User: The target is a bacterial flavin reductase.

Target sequence: MKRTPITFSQLKAQPFEIFNTGWFILSAGDFAKGEYNGMTISWGSFGTLWGKPFAMVVVRPQRHTLPFLDNGDSFTLSAFGPEHKDALKFFGSKSGAQFDKFKETGLIAEAAQSVAAPAIAEAELVIECRKTYADWMKPECFIDTKAIADWYPAKDFHKIVFGEVTAVSAVEKYWK

Starting nanobody, numbered sequentially along the chain: EVQLVESGGGLVQAGGSLRLSCVASGIDIDGLYMAWYRQPPGNERDWVATIDIDGPQYADSVKGRFTVSRDNAKNTLYLQMNSLEPEDTATYYCWDGFDQIWGQGTLVTVSS

Modelled complex:
């Protein structure tokens, strides 16, 4: 099934379902240079910020994808049909420091439309983002301090990364 | 309704091993952020281990001795505890981060 380019205003997705149940592969780096990495995520957001479509992702400090996200100007979010769930589990549970995750799963990295970070050929939805803001979650900024004990007992607070959505491509179920 | 049921606790001598199980119902645990906590007698609950989509993390006091894993076919989270010490004596609880619910706990007693 082939994605087609769409505008962000055409996108139809259930945000809680697509993140929490469907998951995304977050990809970062530079496809043309062959310097990229990806990881499965289930936490994030879409919305409007600074008058533009935006996405937010969070990444723990120990993830091998984080240096690629930090050093590049962009990232992509790729969503898949259920036939790729095993590949998503591999991208979530294995380190890119020890595995070439694309080779191991057979997912094909490809050039994105508008950013240096790769897209994934098998994805049903690709959201391309230019980074606009990043900062670490700070313990002193938690209003609900129970969240520190629940989600950060190892003190591995997420980095928050915002991106402006610069291109979207999707199969029909995401825009019709 | 989501429920978590722990089992596998008991009395064990120092240096011994136990495997705890947490059977989930009402939710698919695949990829969920889940954790083991323990409550020593007369003390507050302490974090032991976490597993999520990124794999496991461990408290310093159990690192190298305890292993968290899951069997998605049985919808079960495990805690393998090796080289047990008397300080590991506690009621062990399973926690589901998404629903923020606890199991009833299973008691582990480590005798010196």
């Amino acid at each position: 099934m082939k994605r087609t380019p769409i505008t962000f205003s055409q996108l139809k997705a259930q945000p809680f379902e697509i993140f929490n149940t469907g998951w995304f592969i977050l990809s970062a780096g530079d496809f043309a240079k062959g310097e990229y990495n990806g990881m499965t995520i289930s936490w994030g957001s879409f919305g409007t910020l600074w008058g533009k479509p935006f996405a937010m992702v969070v990444v723990r400090p120990q993830r091998h994808t984080l240096p690629f996200l930090d050093n590049g100007d962009s990232f992509t979010l790729s969503a898949f049909g259920p036939e790729h769930k095993d590949a998503l589990k591999f991208f979530g549970s294995k380190s890119g420091a020890q595995f070439d995750k694309f080779k191991e799963t057979g997912l094909i990295a490809e050039a994105a439309q508008s950013v240096a970070a790769p897209a994934i050929a098998e994805a049903e939805l690709v959201i391309e983002c230019r980074k606009t803001y990043a900062d670490w979650m700070k313990p002193e900024c938690f209003i609900d301090t129970k969240a520190i004990a629940d989600w950060y007992p190892a003190k591995d607070f997420h980095k928050i990364v915002f991106g402006e959505v610069t291109a979207v491509s999707a199969v029909e179920k995401y825009w019709k | 309704e989501v429920q978590l049921v722990e089992s596998g606790g008991g009395l064990v001598q120092a240096g011994g091993s136990l495997r705890l199980s947490c059977v989930a119902s009402g939710i698919d645990i695949d990829g969920l952020y889940m954790a083991w906590y323990r409550q020593p007698p007369g003390n507050e609950r302490d974090w032991v281990a976490t597993i999520d989509i990124d794999g496991p993390q461990y408290a310093d006091s159990v690192k190298g001795r305890f292993t968290v894993s899951r069997d998605n076919a049985k919808n079960t989270l495990y805690l393998q505890m090796n080289s047990l010490e008397p300080e590991d004596t506690a009621t062990y609880y399973c926690w589901d981060g998404f629903d923020q619910i606890w199991g009833q706990g299973t008691l582990v007693t480590v005798s010196s």

Every structure and outcome here comes from computational prediction, with no binding measured.

The first variant combines I53T and G97F. Binder Ile53, in CDR2, packs against target Trp23 and Thr40, while Gly97, in CDR3, grazes target Trp151. Is affinity left intact?

Expert: No, predicted affinity drops, and the variant has no reliable pose. Added polarity at 53 or bulk at 97 could be responsible. The starting design remains the reference.

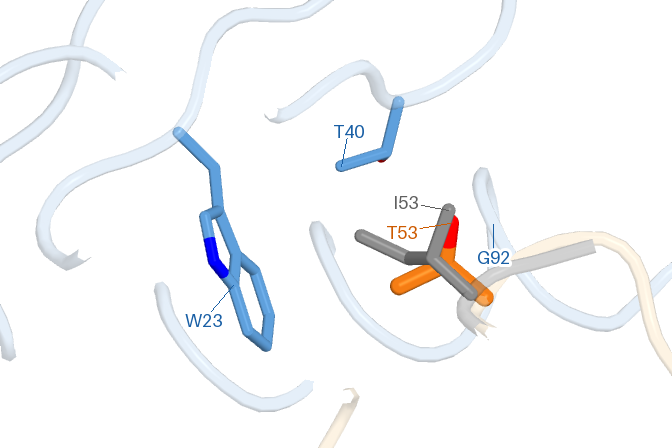
I53T on the reference pose near target Trp23 and Thr40, with the old side chain gray, the new one orange and target residues blue. Throughout, dashed lines are the polar contacts of just the one model drawn; the text goes by what most predictions agree on, which may be fewer bonds.

User: Binder Thr50, in CDR2, lightly touches target Pro153. What's the verdict on T50Q?

Expert: Unfavorable: weaker predicted binding, with no trustworthy pose. A longer polar side chain may fit poorly beside the proline.

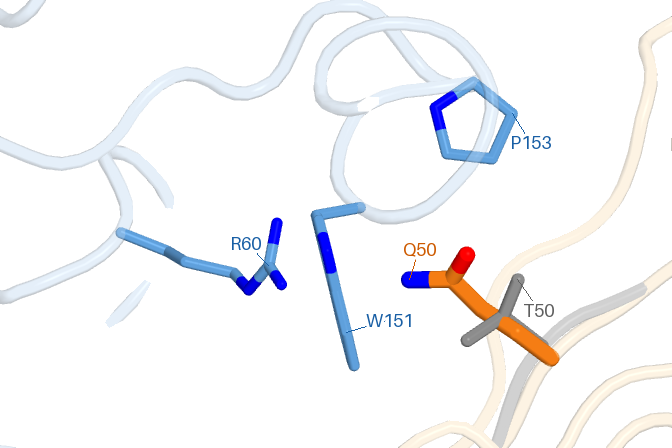
T50Q on the reference pose, with target Arg60, Trp151 and Pro153.

User: G97A adds a methyl where the glycine skims target Trp151. Does binding improve over the reference?

Expert: Yes, predicted binding improves. Ala97 packs against Trp151, and binder Gln100 gains a hydrogen bond to target Asp150. The methyl probably fills a small gap beside the ring. This becomes the reference.

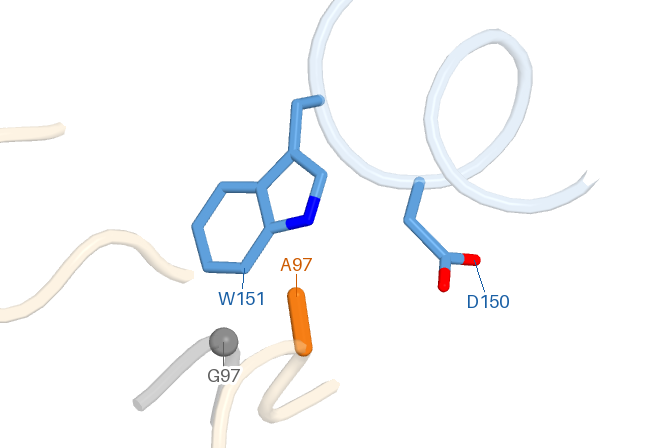
G97A with target Asp150 and Trp151.

User: Binder Asp54, in CDR2, meets target Arg63 through packing, a salt bridge and a backbone hydrogen bond. Would D54L make the binder better?

Expert: Probably not; it looks far worse, and the model cannot place it confidently. Leucine cannot pair with arginine's positive charge, which likely explains the loss.

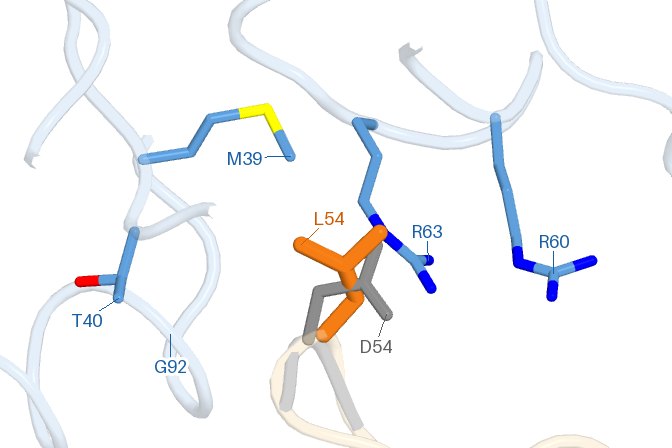
D54L on the reference pose, with target Arg60 and Arg63.

User: Binder Ala97 rests against target Trp151. Does A97Y preserve affinity?

Expert: No, predicted affinity falls sharply, with no dependable pose. A space that suits a methyl seems too tight for a ring, consistent with the earlier Phe97 variant.

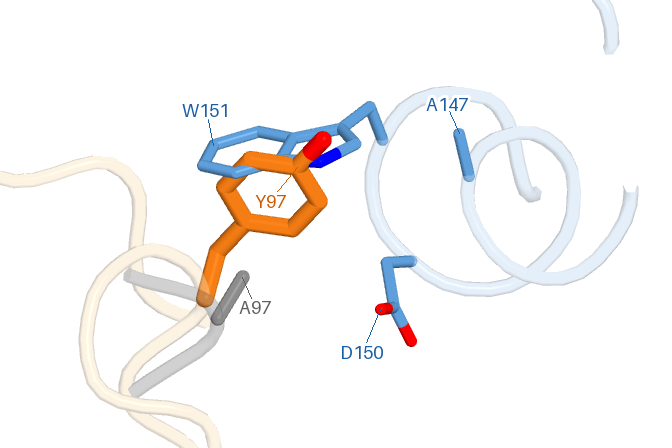
A97Y on the reference pose, with target Asp150 and Trp151.

User: What about I53T alone? Binder Ile53 now contacts target Trp23, Thr40 and Ser42.

Expert: Unfavorable: much weaker predicted binding, and no convincing pose. Threonine is branched like isoleucine, but smaller and more polar. Its hydroxyl may be costly to bury against the tryptophan.

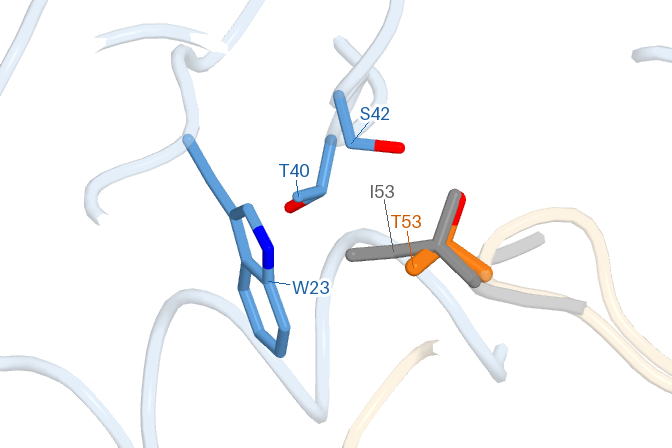
I53T on the reference pose, with target Trp23, Thr40 and Ser42.

User: Take G55H, Q57F and A97G together. In CDR2, Gly55 brushes target Arg63 and Gly92, and Gln57 brushes target Gln62, Ala154 and Asp156. Binder Ala97 packs on target Trp151. Is binding improved?

Expert: No, predicted binding declines steeply, and the pose is uncertain. Losing the helpful methyl at 97 probably contributes, but either new ring could also interfere.

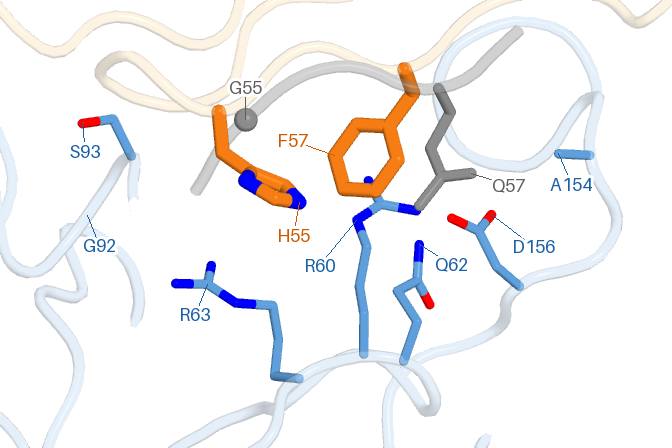
Q57F and G55H near target Gln62, Arg63, Gly92 and Asp156.

User: Would Q57L with F98Q make a better binder? Gln57 has those same light contacts, and CDR3's Phe98 only grazes target Trp151.

Expert: Probably, yes; the pair is predicted to bind better and becomes the reference. Leu57 lightly touches target Gln62 and Asp156, and Gln98 does likewise with target Asn20 and Trp151. These slight contacts don't explain the gain, and neither swap can be credited alone.

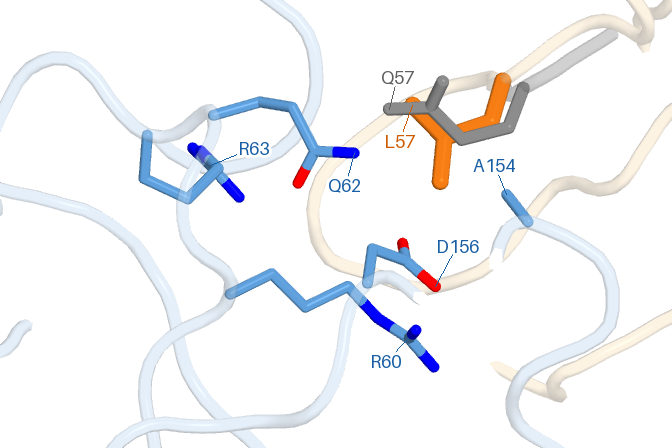
Q57L with target Gln62, Ala154 and Asp156.

User: Binder Ile53 now lies against target Trp23, Thr40, Ile41 and Ser42. Does affinity survive I53D?

Expert: No, computed affinity drops heavily, leaving no reliable pose. Burying a charge here is probably expensive. Along with threonine, this suggests that the patch prefers a nonpolar partner.

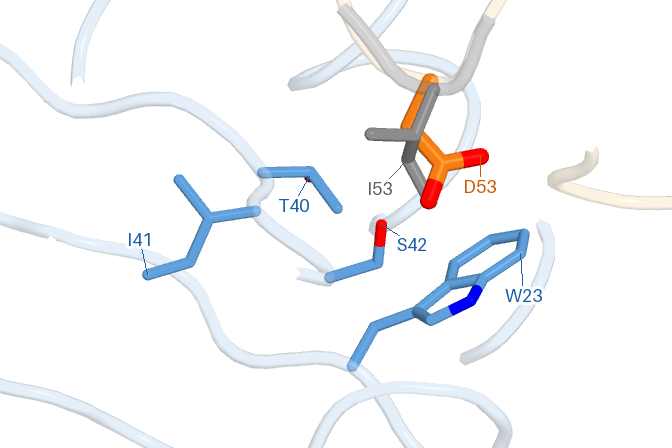
I53D on the reference pose, with target Trp23, Thr40, Ile41 and Ser42.

User: What's the verdict on L32A plus I53V? Leu32, in CDR1, has no stable target contact, while Ile53 occupies that same patch.

Expert: Indifferent: no real change in predicted binding, so the reference stays. Ala32 makes no lasting contact either, and Val53 retains isoleucine's partners. Binder Tyr33 loses its hydrogen bond to the backbone of target Asp150, but packing gains elsewhere may compensate.

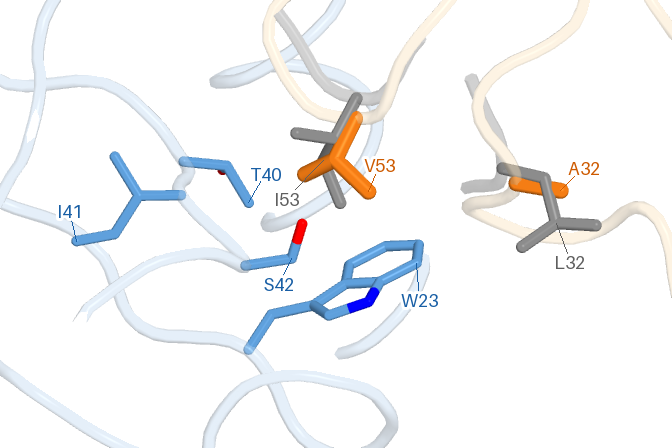
I53V and L32A, with target Trp23, Thr40, Ile41 and Ser42.

User: Does I53V alone, shortening the side chain on that patch, improve on the reference?

Expert: No, predicted binding is on a par. Val53 keeps the same partners, while binder Asp54 and Leu57 gain packing on target Met39 and Arg60, respectively. Valine has nearly threonine's shape, so threonine's problem is likely polarity rather than size.

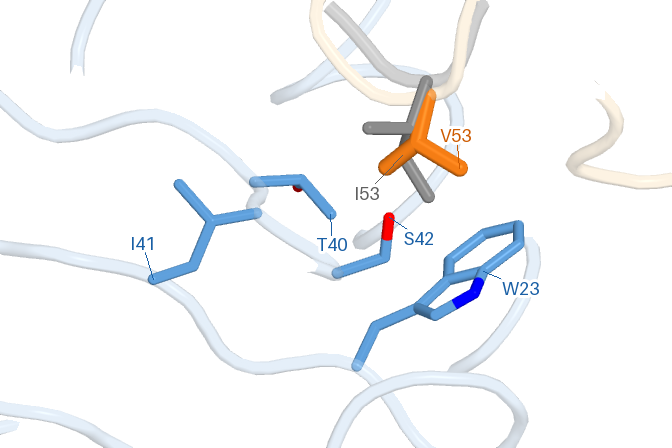
I53V with target Trp23, Thr40, Ile41 and Ser42.

User: Would L32A alone help, given that binder Leu32 has no steady partner on the target?

Expert: Probably not; the prediction looks unchanged. Binder Trp95 gains packing on target Asp150, but Ala32 stays out of contact, so this side chain seems to matter little to the interface.

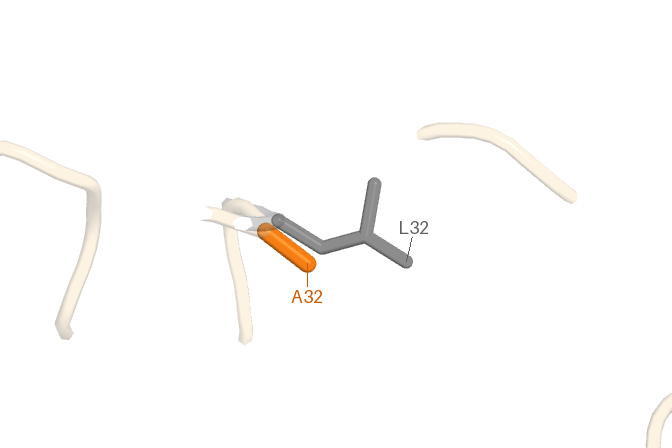
L32A, with no target residue near enough to draw.

User: Trp95, in CDR3, only skims target Lys146 and Asp150. Does W95N leave affinity intact?

Expert: No, predicted affinity falls a long way. Asn95 has no steady target contact. Binder Asp30 also loses its packing on target Trp23, and binder Tyr33 its bond to target Asp150's backbone. The large ring may support neighboring binder residues, making it more important than its light contacts suggest.

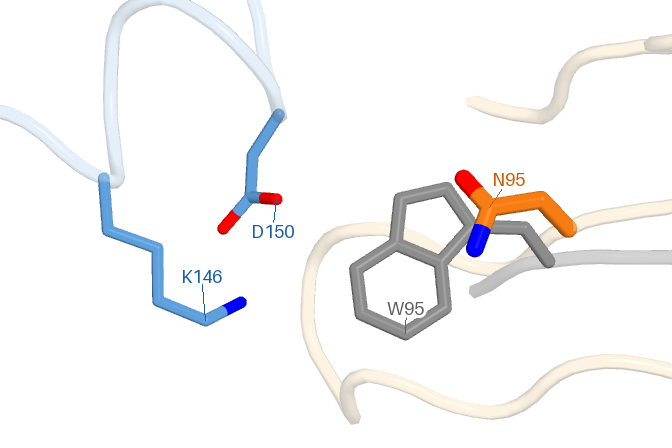
W95N with target Lys146 and Asp150.

User: Tyr33, in CDR1, packs on target Trp151 and hydrogen-bonds to the backbone of Asp150 and Trp151. How does Y33H fare?

Expert: Unfavorably: predicted binding is much weaker. His33 still packs on Trp151, but the hydrogen bonds disappear. The shorter side chain probably cannot reach where tyrosine's hydroxyl did.

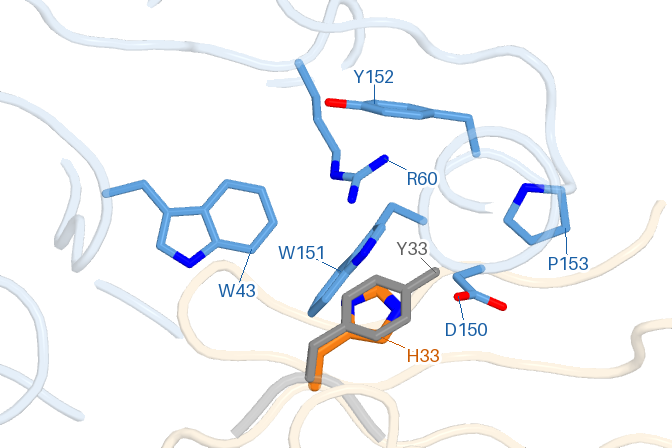
Y33H with target Asp150, Trp151 and Pro153.

User: Consider T50V, D52E and G55E, all in CDR2. Thr50 grazes target Pro153, Asp52 grazes target Arg60, and Gly55 shares a backbone hydrogen bond with target Gly92. Is binding better than the reference's?

Expert: Yes, predicted binding improves, and the binder shifts its pose. Val50 packs on target Ala154, and Glu52 forms salt bridges with target Arg60 and Arg63. Glu55 lies against target Gln62, Arg63 and Ser95, forming a salt bridge with Arg63 and hydrogen bonds to Ser95 and the His64 backbone. Binder Tyr33 now packs on target Arg60 and Pro153, while binder Asp30 trades its salt bridge with target Lys89 for a hydrogen bond to Ser93.

Long acidic side chains plausibly suit this arginine-bearing loop, though the swaps' contributions can't be separated. All three carry forward.

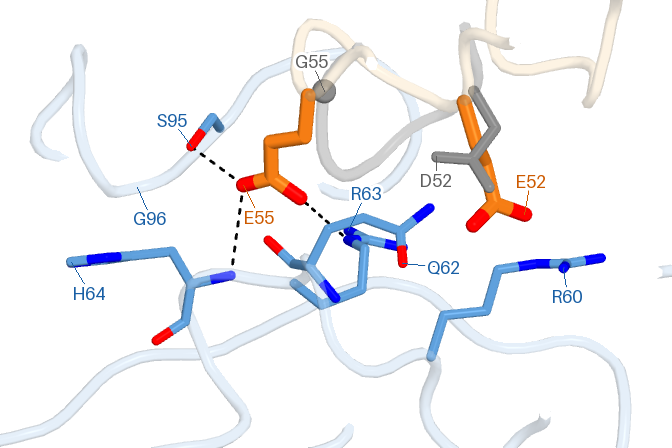
G55E and D52E, with the old binder laid onto the new pose, near target Arg60, Arg63, His64 and Ser95.

User: Would E55S with L57F be better? Binder Glu55 holds that network around target Arg63, and Leu57 packs on target Gln62 and Asp156.

Expert: Probably not; the modelled complex looks far worse, and the pose moves. Ser55 merely brushes target Gly92 and Ser93, and Phe57 only grazes Gln62. Serine lacks glutamate's reach and charge, a likely cause, although phenylalanine may share the blame.

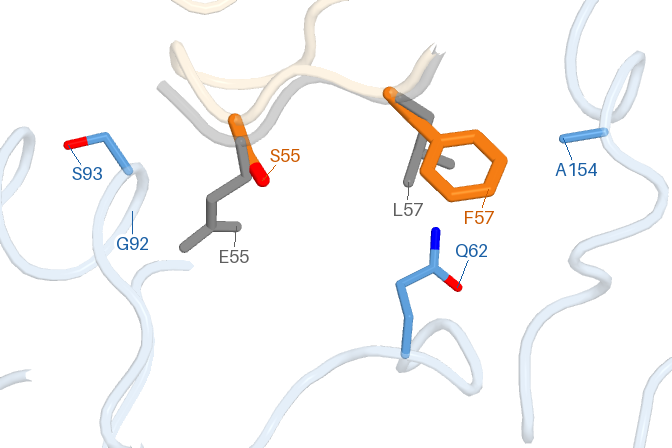
E55S and L57F, with the old binder laid onto the new pose, near target Gln62, Gly92 and Ser93.

User: Do Y33K, V50N and L57K together maintain affinity? Binder Tyr33 packs on target Arg60, Pro153 and Asp156, also hydrogen-bonding to Asp156. Val50 sits on target Ala154, and Leu57 on target Gln62 and Asp156.

Expert: No, predicted affinity drops sharply, with no credible pose. The swaps replace packing side chains with polar or charged ones, and lysine near target Arg60 may be repelled. No single swap can be blamed.

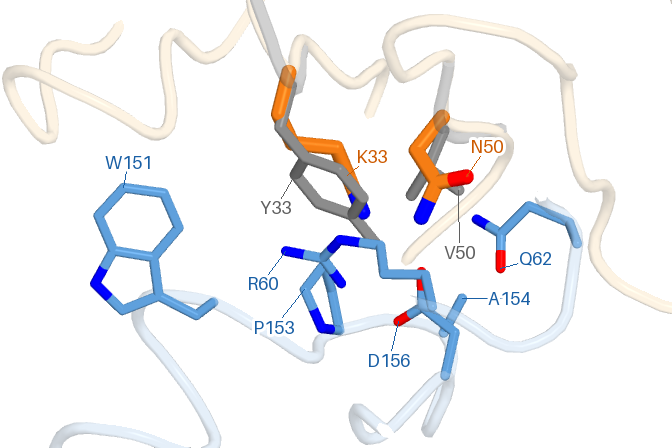
Y33K and V50N on the reference pose, with target Arg60, Pro153, Ala154 and Asp156.

User: Gly31, in CDR1, lightly touches target Gly92 and Ser93. What's the verdict on G31L?

Expert: Favorable: stronger predicted binding, making this the reference. Leu31 packs against target Trp23, Thr40 and Gly92. Binder Asp30 gives up its bond to target Ser93 but regains its salt bridge with Lys89, and binder Tyr33 packs on target Trp151 again. Leucine probably helps by covering the patch where Ile53 sat in the earlier pose.

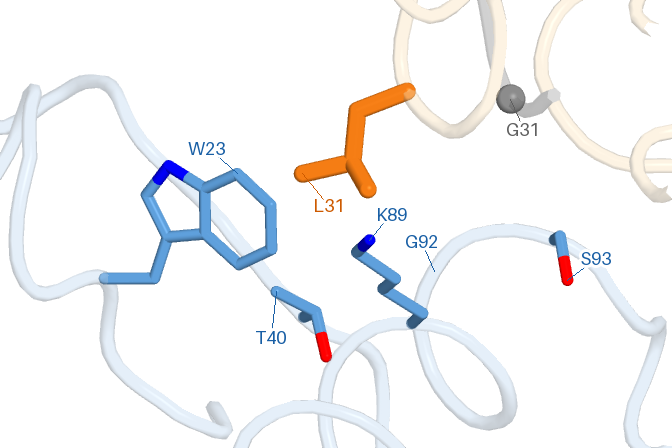
G31L with target Trp23, Thr40, Lys89 and Gly92.

User: Which design is best overall?

Expert: That last variant, which carries G31L, T50V, D52E, G55E, Q57L, G97A and F98Q. It is predicted to bind far better than the start, with a confidently modelled interface.

Final sequence: EVQLVESGGGLVQAGGSLRLSCVASGIDIDLLYMAWYRQPPGNERDWVAVIEIDEPLYADSVKGRFTVSRDNAKNTLYLQMNSLEPEDTATYYCWDAQDQIWGQGTLVTVSS

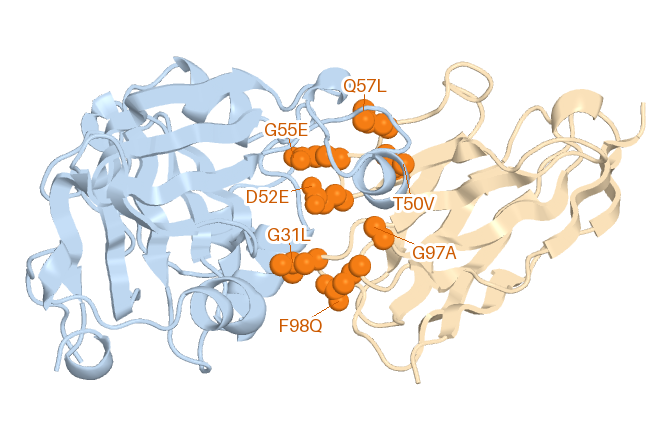
The final complex, with the target pale blue, the binder pale orange and side chains that differ from the start as orange spheres.

User: What does this target want from a binder?

Expert: The predictions favor acidic side chains facing its basic residues. Binder Glu52 pairs with target Arg60 and Arg63, and Glu55 with Arg63. In the final pose, binder Asp54 pairs with target Lys94, and binder Asp28 and Asp30 with target Lys89.

They also favor nonpolar cover for target Trp23 and Thr40, supplied first by binder Ile53 and finally by Leu31. Ile53 ends up against target Arg63 and Gly92 through Ser95, so its tolerance of valine is established only for the earlier modelled pose.

Along target Asp150 to Asp156, they favor keeping binder Tyr33 and Trp95, with a small alanine at 97. Binder Val50 and Leu57 add packing, though neither swap is tested alone, and framework Tyr37 and Trp47 rest on target Pro153.

The changes to avoid, by these predictions, are polar residues at binder position 53, glutamine at 50, a large ring at 97, smaller polar replacements for Tyr33 or Trp95, and removing the negative charge at 54 or, less certainly, 55.